# Redesigning a nanobody against a DUF2493 domain-containing protein

The target is a DUF2493 domain-containing protein from Paenibacillus, and the binder is a nanobody. Residues are numbered sequentially along each chain shown.

Target sequence: MTTIAIFGSRHYPKLNLVVEYVKSLSDDTIVISRGTRGVDHVAHVTAHFRGLLSRQFPAKYNENGNSAIYLSNVQVVSEAEMLVAFWDGKSTGTLQTIEVGYQHEKPVTIYGPDGEILENPLLT

Starting binder sequence: DVQLVESGGGLVQPGGSLRLSCAASESIFSGYSMAWYRQGPGEQRELVAVIFAKGGTYYADSVKGRFTISRDNAKNMVYLLMSNLRPEDTAVYYCNRVGYDPWGQGTQVTVSS

Predicted structure:
Amino acid sequence: MTTIAIFGSRHYPKLNLVVEYVKSLSDDTIVISRGTRGVDHVAHVTAHFRGLLSRQFPAKYNENGNSAIYLSNVQVVSEAEMLVAFWDGKSTGTLQTIEVGYQHEKPVTIYGPDGEILENPLLT
Amino acid sequence: DVQLVESGGGLVQPGGSLRLSCAASESIFSGYSMAWYRQGPGEQRELVAVIFAKGGTYYADSVKGRFTISRDNAKNMVYLLMSNLRPEDTAVYYCNRVGYDPWGQGTQVTVSS
Repeated sequence: MTTIAIFGSRHYPKLNLVVEYVKSLSDDTIVISRGTRGVDHVAHVTAHFRGLLSRQFPAKYNENGNSAIYLSNVQVVSEAEMLVAFWDGKSTGTLQTIEVGYQHEKPVTIYGPDGEILENPLLT
Repeated sequence: DVQLVESGGGLVQPGGSLRLSCAASESIFSGYSMAWYRQGPGEQRELVAVIFAKGGTYYADSVKGRFTISRDNAKNMVYLLMSNLRPEDTAVYYCNRVGYDPWGQGTQVTVSS
């Protein structure tokens, strides 16, 4: 079983790319997300449609207050073996999750607003 | 404790060039994404360019093709080379570790004929 965090901007312009990415995953993949709208939601729904396990770690403001977003990011990053971000070129929330991934030494793939690869840990 | 100091701003004519520098007090650049932001008069701070931890870059549409972000991890430096400057590039420019506190004082760039 391989655990992949899939997350991104609420207004990512090409959500079909998230659908296609999740459709391409092996059957033993677990999808993790922060549970936000946009990329995270599409990844979750697509994983469910494929019959993959999908877990969400949303920010819990009632329990964690001002730390809720950071703790959600840490949960997602800690559970994941690798991160895949779909970033609209603007959103701060997606960048924050990416940075937690770097802090935890996780491989991070970053897709830009047109689906271009901005970072790919598998290329040398 | 990380301190960031921006420099290299100034008054320049339209079409001119400047190179901004960002110095860090600690060697944190190689493991993190760094960015340049700018804030014009009465405006919110906006992202100008990002250099990701593994060297990927991204630029706002308004500066694409004119600005180049780079880093020298051995010197703890991040740079913004600005070419073909326009009056609308007038702003205070800040470097930062992708929006984390604290922020430096910034460096003023003024493009005026």

Nothing here was measured in a laboratory: the structures and the effects on binding are all computational predictions.

## CDR2 and the tip of CDR3

Q: The starting design is the first reference. In its CDR2 loop, Lys54 makes a backbone hydrogen bond to target Glu119 and packs against it, while Tyr58 lies against target Trp87, Gly89, Pro113 and Leu118. What happens to predicted binding if we go with p.Lys54Arg and p.Tyr58Pro?

A: It gets much weaker, by prediction, so the reference stays. The modelled pose shifts: Arg54 moves to target Tyr102, and Pro58 keeps only Trp87 and Leu118. Proline lacks tyrosine's aromatic ring, which may explain part of the loss, though the two swaps aren't separated here.

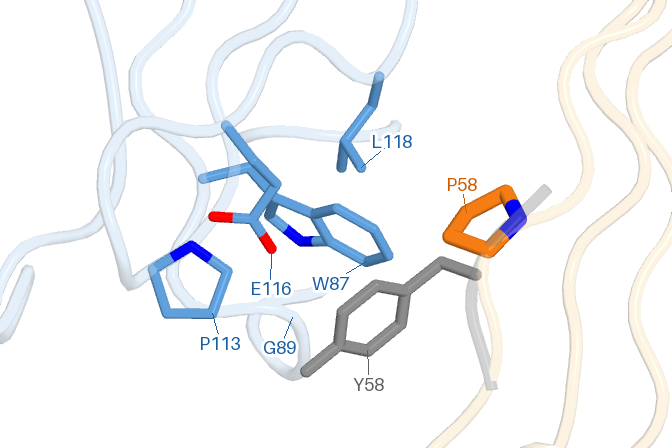
Close-up of p.Tyr58Pro, with the old side chain in gray, the new one in orange and target Trp87, Gly89, Pro113, Glu116 and Leu118 in blue. Dashes in these pictures mark polar contacts in a single prediction; a bond that most other predictions lack is treated as absent in the text.

Q: Tyr100, in CDR3, packs on target Glu99. Is the p.Tyr100Phe variant worse at binding than the reference?

A: No, it is predicted to be better, and Phe100 joins the reference. It touches target Gln96 as well as Glu99. Elsewhere, Val50 now packs on target Trp87, and Gly55 gains a backbone hydrogen bond to target Glu119. The only change is a lost hydroxyl, so this spot probably has little use for that polar group.

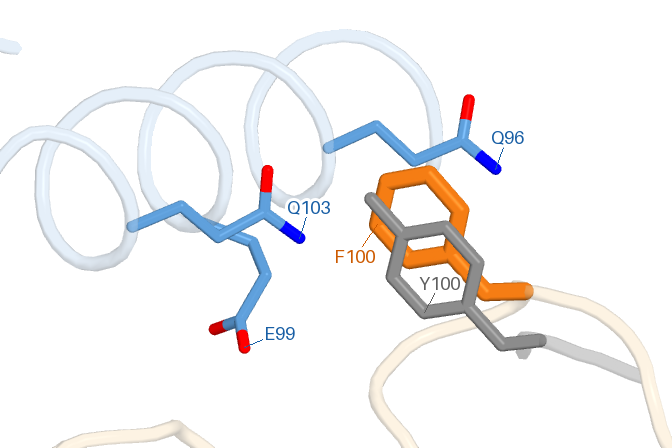
Close-up of p.Tyr100Phe beside target Gln96, Glu99 and Gln103.

Q: Phe52, in CDR2, packs against target Trp87, Leu95, Ile110, Leu118 and Glu119. Does the p.Phe52Leu variant bind the target less well than the reference?

A: Yes, far less well, according to the prediction, and Phe52 stays. The model cannot place the variant with any confidence, so there are no new contacts to read. Leucine is greasy too, but smaller and without a ring, so the likely loss is aromatic surface.

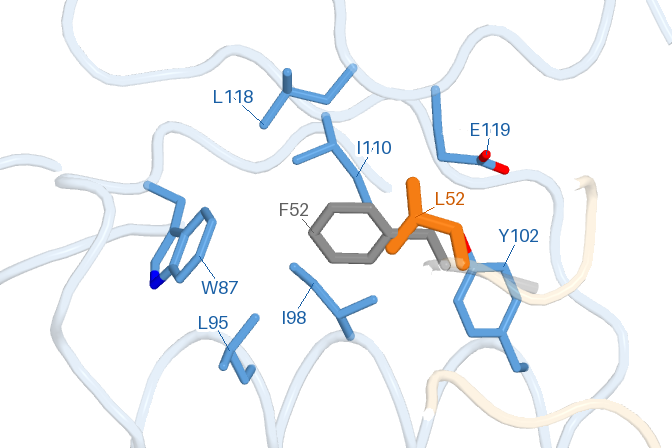
Close-up of p.Phe52Leu, laid onto the reference's pose, with target Trp87, Leu95, Ile98, Tyr102, Ile110, Leu118 and Glu119.

Q: Ala53 packs on target Tyr102, Lys54 contacts target Glu119 through both its backbone and packing, and Phe100 rests on target Gln96 and Glu99. I'm deciding whether to order a variant with p.Ala53Arg, p.Lys54Gly and p.Phe100Tyr. Is it predicted to bind better or worse than the reference?

A: Neither; it comes out about the same, and none of the swaps is kept. Arg53's side chain hydrogen-bonds to the backbone of target Tyr102 and forms a salt bridge with target Glu105. Against that, Tyr100 has no steady target contact and Gly55 loses its backbone hydrogen bond. Gains and losses may simply cancel.

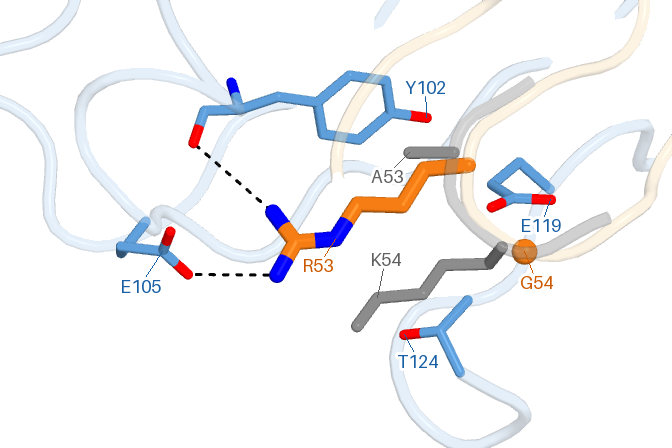
Close-up of p.Ala53Arg and p.Lys54Gly near target Tyr102, Glu105, Glu119 and Thr124.

## Val98 in CDR3, with CDR1 and CDR2 alongside

Q: Gly56 in CDR2 makes a backbone hydrogen bond to target Glu119. In CDR3, Val98 packs on target Leu95 and Glu99, and Phe100 on Gln96 and Glu99. Would p.Gly56Lys, p.Val98Ile and p.Phe100Leu together disrupt binding to the target?

A: Yes, severely, the prediction says, and the reference is unchanged. Lys56 packs on target Leu118, Ile98 keeps only Leu95, and Leu100 just grazes Gln96. Backbone hydrogen bonds from positions 54, 55 and 56 to Glu119 all vanish. Losing the ring at position 100 may contribute, but this step can't assign blame.

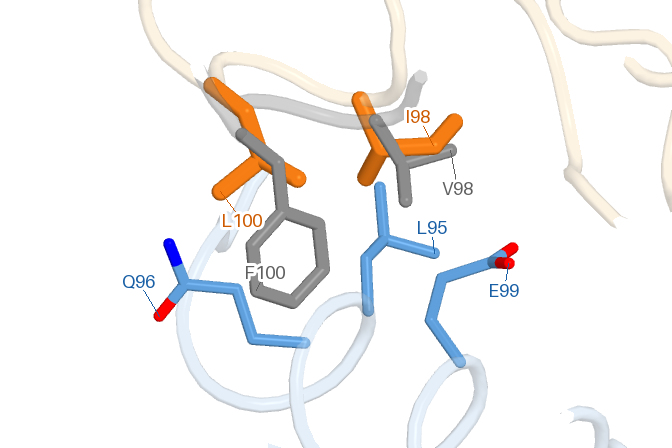
Close-up of p.Val98Ile and p.Phe100Leu beside target Leu95, Gln96 and Glu99.

Q: Gly31, in CDR1, hardly meets target Tyr102. Phe52 covers target Trp87, Leu95, Ile110, Leu118 and Glu119, and Lys54 engages Glu119. I'm worried that p.Gly31Tyr, p.Phe52Trp and p.Lys54Arg might wreck binding. Should I be?

A: No, the trio is predicted to enhance it, and all three swaps enter the reference. Tyr31 makes a backbone hydrogen bond to target Gln103, Trp52 adds Tyr102 to its contacts, and Arg54 packs on Tyr102 and Thr124. Tyr37 also gains a hydrogen bond to target Thr92, and Leu47 now packs on Leu95, although Val50 and Gly55 each lose a contact. Tryptophan's larger aromatic surface is a plausible help, but the swaps aren't tested singly.

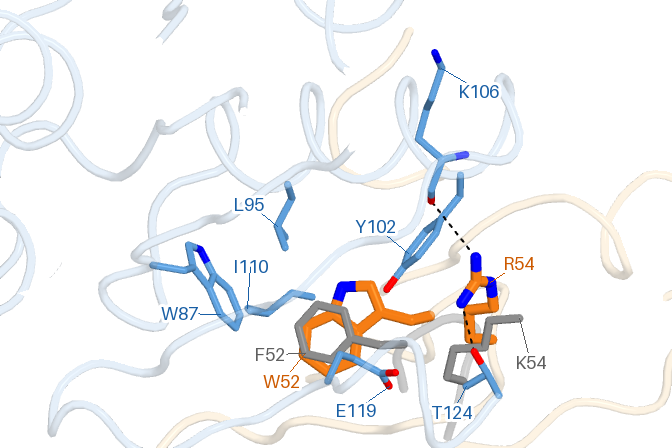
Close-up of p.Phe52Trp and p.Lys54Arg, with target Trp87, Leu95, Tyr102, Lys106, Ile110, Glu119 and Thr124.

Q: Val98 still sits against target Leu95 and Glu99. What happens to predicted binding if we go with p.Val98Ile by itself?

A: It gets much weaker, the model suggests, so valine stays. Ile98 touches the same two target residues, but its surroundings change: Trp52 drops Leu118 and Glu119 and picks up target Ile98, while Leu47 loses Leu95. Isoleucine is only slightly bigger than valine, so space here may be tight.

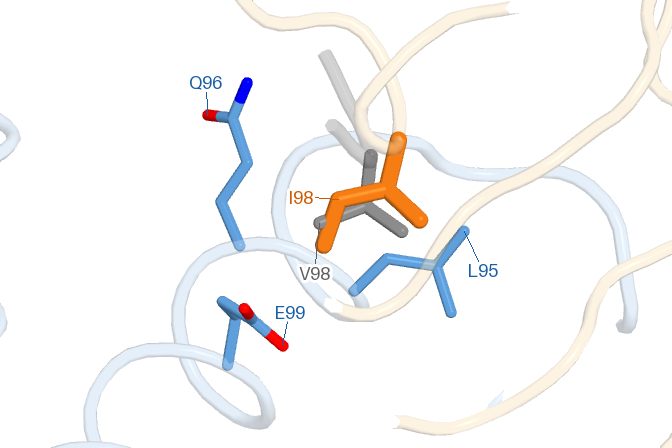
Close-up of p.Val98Ile beside target Leu95, Gln96 and Glu99.

Q: Tyr31 offers a backbone hydrogen bond to target Gln103, and Val98 packs on Leu95 and Glu99. Is the variant with p.Tyr31Gln and p.Val98Tyr worse at binding than the reference?

A: Yes, much worse by prediction, and neither swap is kept. No reliable pose emerges, so the new contacts are unknown. Tyrosine is far bulkier than valine, which would fit a tight position 98, but the change at Tyr31 may matter too.

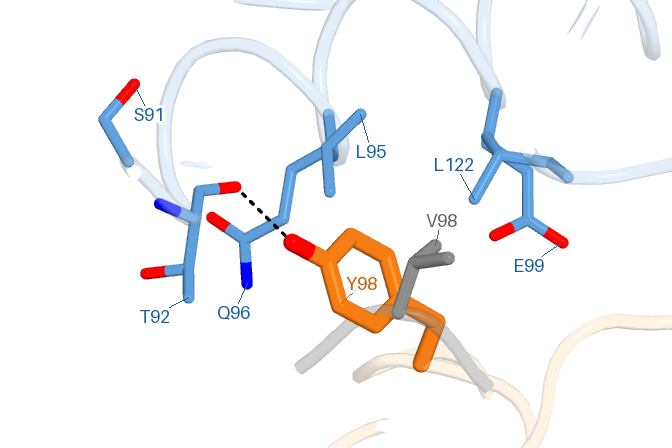
Close-up of p.Val98Tyr near target Ser91, Thr92, Leu95, Gln96, Glu99 and Leu122.

## Ser33 in CDR1 and Tyr58 in CDR2

Q: Ser33 hydrogen-bonds to target Glu99 through both its backbone and its side chain. Gly56 has its backbone bond to Glu119, and Phe100 packs on Gln96 and Glu99. Does a variant with p.Ser33Lys, p.Gly56Pro and p.Phe100Leu bind the target less well than the reference?

A: Yes, far less well in the prediction, and the reference holds. The variant's placement is too uncertain to interpret. Lysine's charge could in principle suit Glu99, but it is much larger than serine, and size may be the problem.

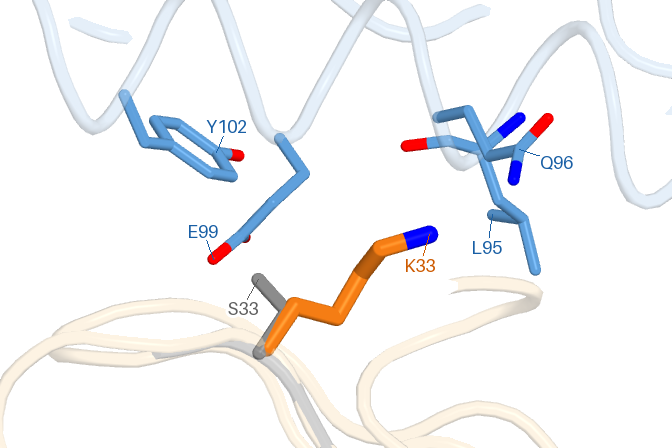
Close-up of p.Ser33Lys, laid onto the reference's pose, with target Leu95, Gln96, Glu99 and Tyr102.

Q: Ser33 and Phe100 keep those contacts, and Tyr58 lies on target Trp87, Gly89 and Leu118. I'm deciding whether to order the variant with p.Ser33Pro, p.Tyr58Trp and p.Phe100Trp. Is it predicted to bind better or worse than the reference?

A: Worse, by a wide margin, and nothing carries over. Again the modelled pose can't be trusted. Proline's side chain cannot form the hydrogen bond that serine's does, a likely cost, though two larger aromatics arrive in the same step.

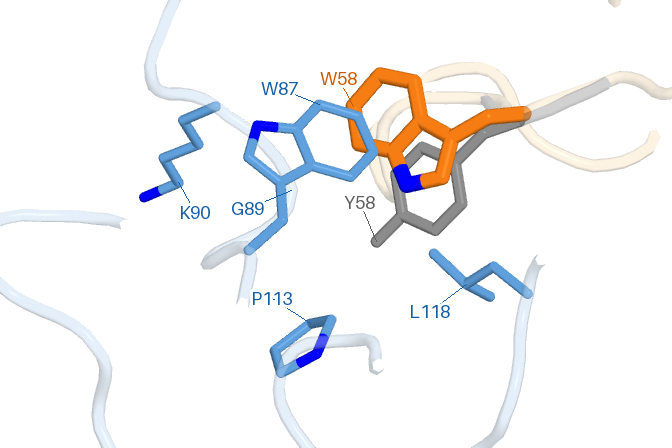
Close-up of p.Tyr58Trp, laid onto the reference's pose, with target Trp87, Gly89, Lys90, Pro113 and Leu118.

Q: Arg54 packs on target Tyr102 and Thr124, and Tyr58 on Trp87, Gly89 and Leu118. Would p.Arg54Glu with p.Tyr58Phe disrupt binding to the target?

A: Yes, the prediction shows a large loss, and both original residues stay. No dependable pose is available. Glutamate replaces a positive charge with a negative one close to target Glu119, so repulsion is a reasonable suspicion.

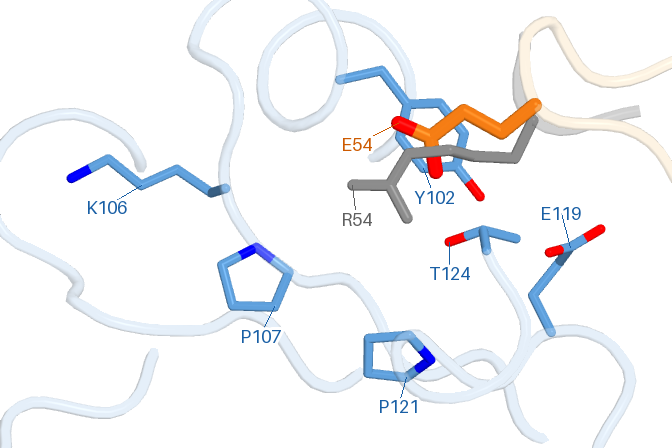
Close-up of p.Arg54Glu, laid onto the reference's pose, with target Tyr102, Lys106, Pro107, Glu119, Pro121 and Thr124.

Q: Tyr58 has the same three partners, and Gly99 in CDR3 makes a backbone hydrogen bond to target Gln96. I'm worried that p.Tyr58Phe and p.Gly99Ile might wreck binding. Should I be?

A: Yes, binding is predicted to worsen greatly, and the reference is untouched. Phe58 keeps all three contacts. Ile99 packs on target Glu99 but loses the bond to Gln96, and Tyr37, Trp52 and Arg97 each lose a contact. That hints at position 99 as the source, since isoleucine adds bulk where glycine has none.

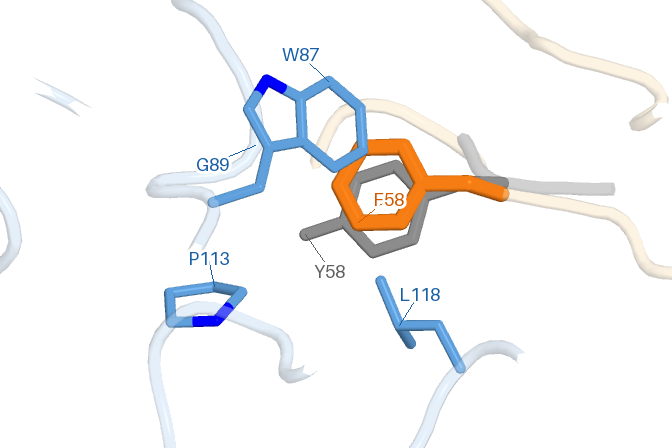
Close-up of p.Tyr58Phe beside target Trp87, Gly89, Pro113 and Leu118.

## The CDR2 turn and Gly99 in CDR3

Q: Ala53 packs on target Tyr102, and Gly56 makes its backbone hydrogen bond to target Glu119. What happens to predicted binding if we go with p.Ala53Val and p.Gly56Ala?

A: It improves, by prediction, and both swaps join the reference. Val53 stays on Tyr102, while Ala56 gives up the backbone bond and only skims Leu118 and Glu119. Arg54, unchanged, now packs on Glu119 and forms a salt bridge with it; Trp52 and Arg97 each lose a glutamate contact. The new pairing of opposite charges may outweigh what is lost.

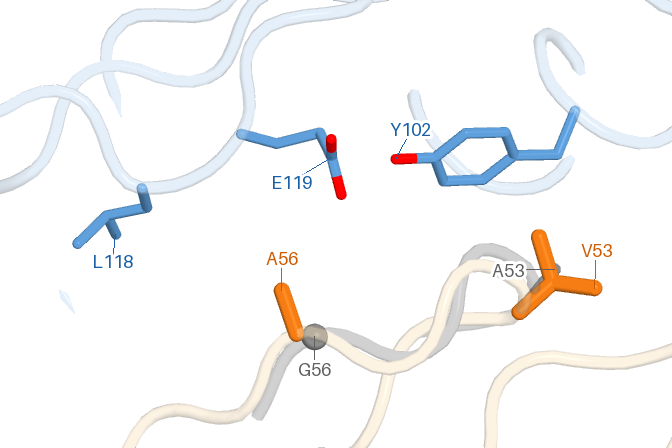
Close-up of p.Gly56Ala and p.Ala53Val near target Tyr102, Leu118 and Glu119.

Q: Gly99 still has its backbone hydrogen bond to target Gln96. Is the p.Gly99Ser variant worse at binding than the reference?

A: Yes, much worse in the prediction, so glycine stays. Ser99 packs on Gln96 but no longer makes the backbone bond. Tyr37 loses its hydrogen bond to Thr92, Leu47 its contact with Leu95, and Val98 its contact with Glu99. Even a small side chain seems unwelcome here.

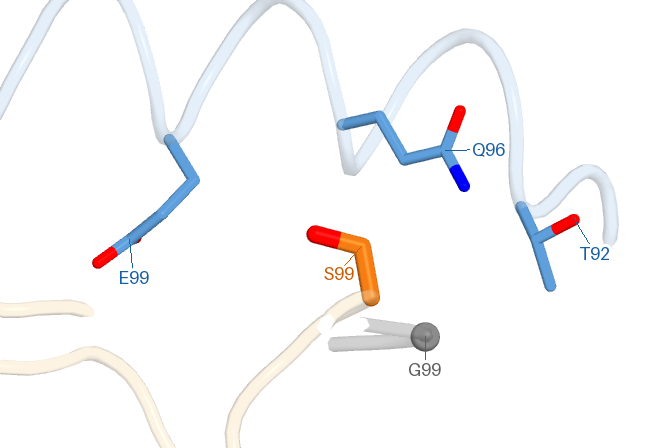
Close-up of p.Gly99Ser beside target Thr92, Gln96 and Glu99.

Q: Tyr31 bonds through its backbone to target Gln103, Ser33 through backbone and side chain to Glu99, and Gly99 through its backbone to Gln96. Does the variant with p.Tyr31Asn, p.Ser33Ala and p.Gly99Tyr bind the target less well than the reference?

A: Yes, far less well, as modelled, and no swap is retained. The pose is too unsure to show what replaces those bonds. Tyrosine at 99 brings far more bulk than the serine that already failed there in prediction, so it is a leading suspect.

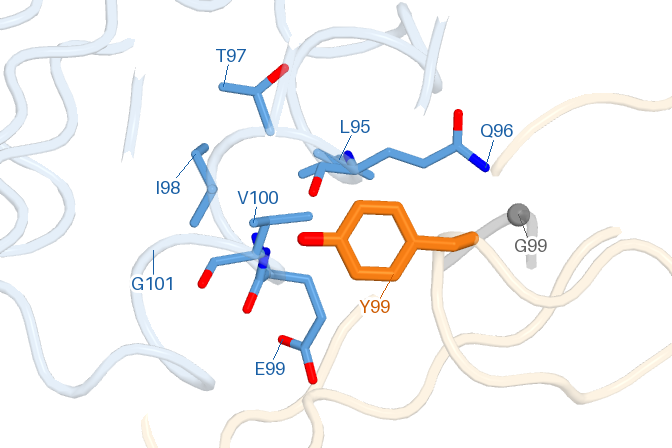
Close-up of p.Gly99Tyr, laid onto the reference's pose, with target Leu95, Gln96, Thr97, Ile98, Glu99, Val100 and Gly101.

Q: Arg54 packs on target Tyr102 and Glu119, forms a salt bridge with Glu119, and hydrogen-bonds through its side chain to the backbone of Leu123. Gly99 holds Gln96. I'm deciding whether to order the variant with p.Arg54Lys and p.Gly99Asn. Is it predicted to bind better or worse than the reference?

A: Worse, and by a lot, so the reference remains. There is no trustworthy pose to inspect. Lysine preserves the positive charge, so the added side chain at 99 may be the heavier burden, but the pair isn't split.

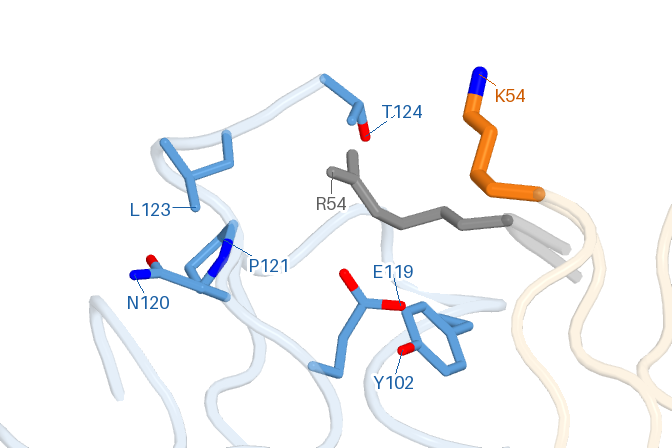
Close-up of p.Arg54Lys, laid onto the reference's pose, with target Tyr102, Glu119, Asn120, Pro121, Leu123 and Thr124.

## All three loops together

Q: Tyr32, in CDR1, packs on target Gln103. Tyr58 covers Trp87, Gly89, Pro113 and Leu118, and Gly99 bonds to Gln96. Would p.Tyr32Leu, p.Tyr58Ala and p.Gly99Ser disrupt binding to the target?

A: Yes, drastically, by prediction, and all three original residues stay. The model settles on no clear pose. The serine swap alone was already predicted to be very costly, so this step says little about the two lost tyrosines.

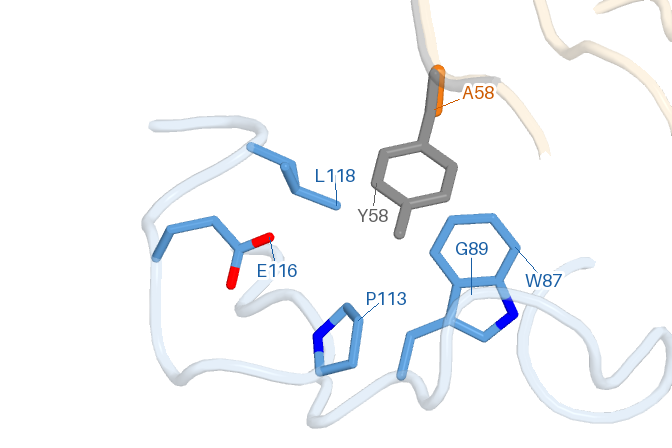
Close-up of p.Tyr58Ala, laid onto the reference's pose, with target Trp87, Gly89, Pro113, Glu116 and Leu118.

Q: Trp52 spans target Trp87, Leu95, Tyr102, Ile110 and Leu118. Arg54 holds Tyr102, Glu119 and Leu123, and Tyr58 has its four partners. I'm worried that p.Trp52Ile, p.Arg54Ala and p.Tyr58Glu might wreck binding. Should I be?

A: Yes, a large loss is predicted, and the reference stands. No firm pose supports any new contacts. The step removes two aromatic rings and a positive charge at once, a plausible reason for the drop, with no way to rank them.

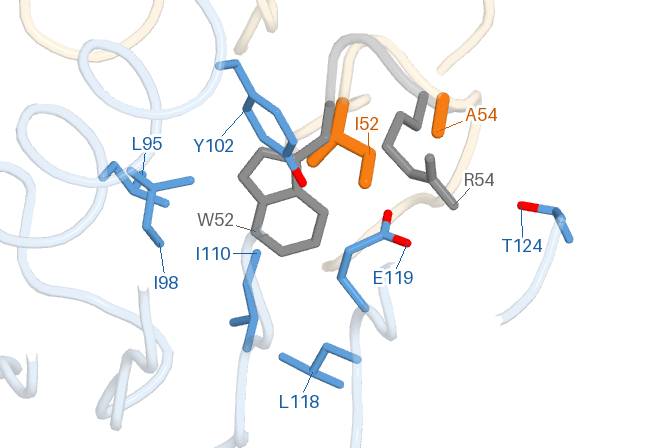
Close-up of p.Trp52Ile and p.Arg54Ala, laid onto the reference's pose, with target Leu95, Ile98, Tyr102, Ile110, Leu118, Glu119 and Thr124.

## What this target wants from a binder

The best design overall is the reference left by p.Ala53Val and p.Gly56Ala. It differs from the start by p.Gly31Tyr, p.Phe52Trp, p.Ala53Val, p.Lys54Arg, p.Gly56Ala and p.Tyr100Phe, and is predicted to bind far better.

Final binder sequence: DVQLVESGGGLVQPGGSLRLSCAASESIFSYYSMAWYRQGPGEQRELVAVIWVRGATYYADSVKGRFTISRDNAKNMVYLLMSNLRPEDTAVYYCNRVGFDPWGQGTQVTVSS

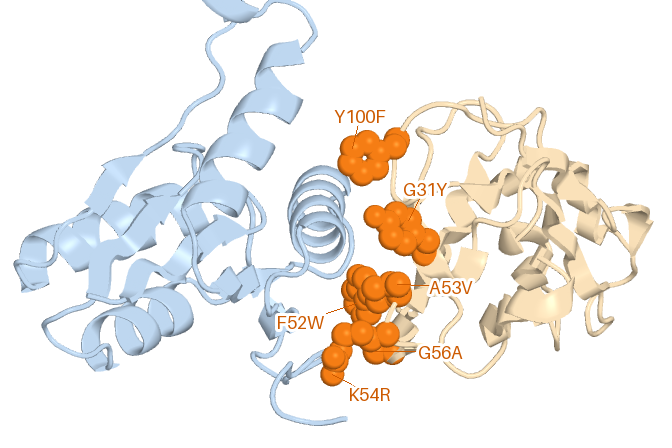
The whole final complex, with the target in pale blue, the binder in pale orange and the side chains that differ from the start as orange spheres.

The predictions favor a broad aromatic residue at 52, set against the target's greasy patch of Trp87, Leu95, Ile110 and Leu118. Leucine alone fails there; tryptophan arrives in a winning group, so its own share is unknown. Tyrosine at 58 serves the same patch, and every replacement tried is predicted to be worse, though always alongside other swaps.

In CDR3, the clearest advice is to keep Val98 and Gly99: single swaps to isoleucine and serine are each predicted to be very costly, so added bulk is best avoided. Phenylalanine suits position 100 better than tyrosine when tested alone, while leucine and tryptophan appear only in failing groups.

Near target Glu119, arginine at 54 looks favorable for its charge, and glutamate, alanine and lysine all sit in losing combinations. Valine at 53 and alanine at 56 come as a successful pair, not as two proven gains. In CDR1, a small, polar serine at 33 matches target Glu99, and Tyr31 and Tyr32 are sensible to keep, with the caution that none of these three was tested alone.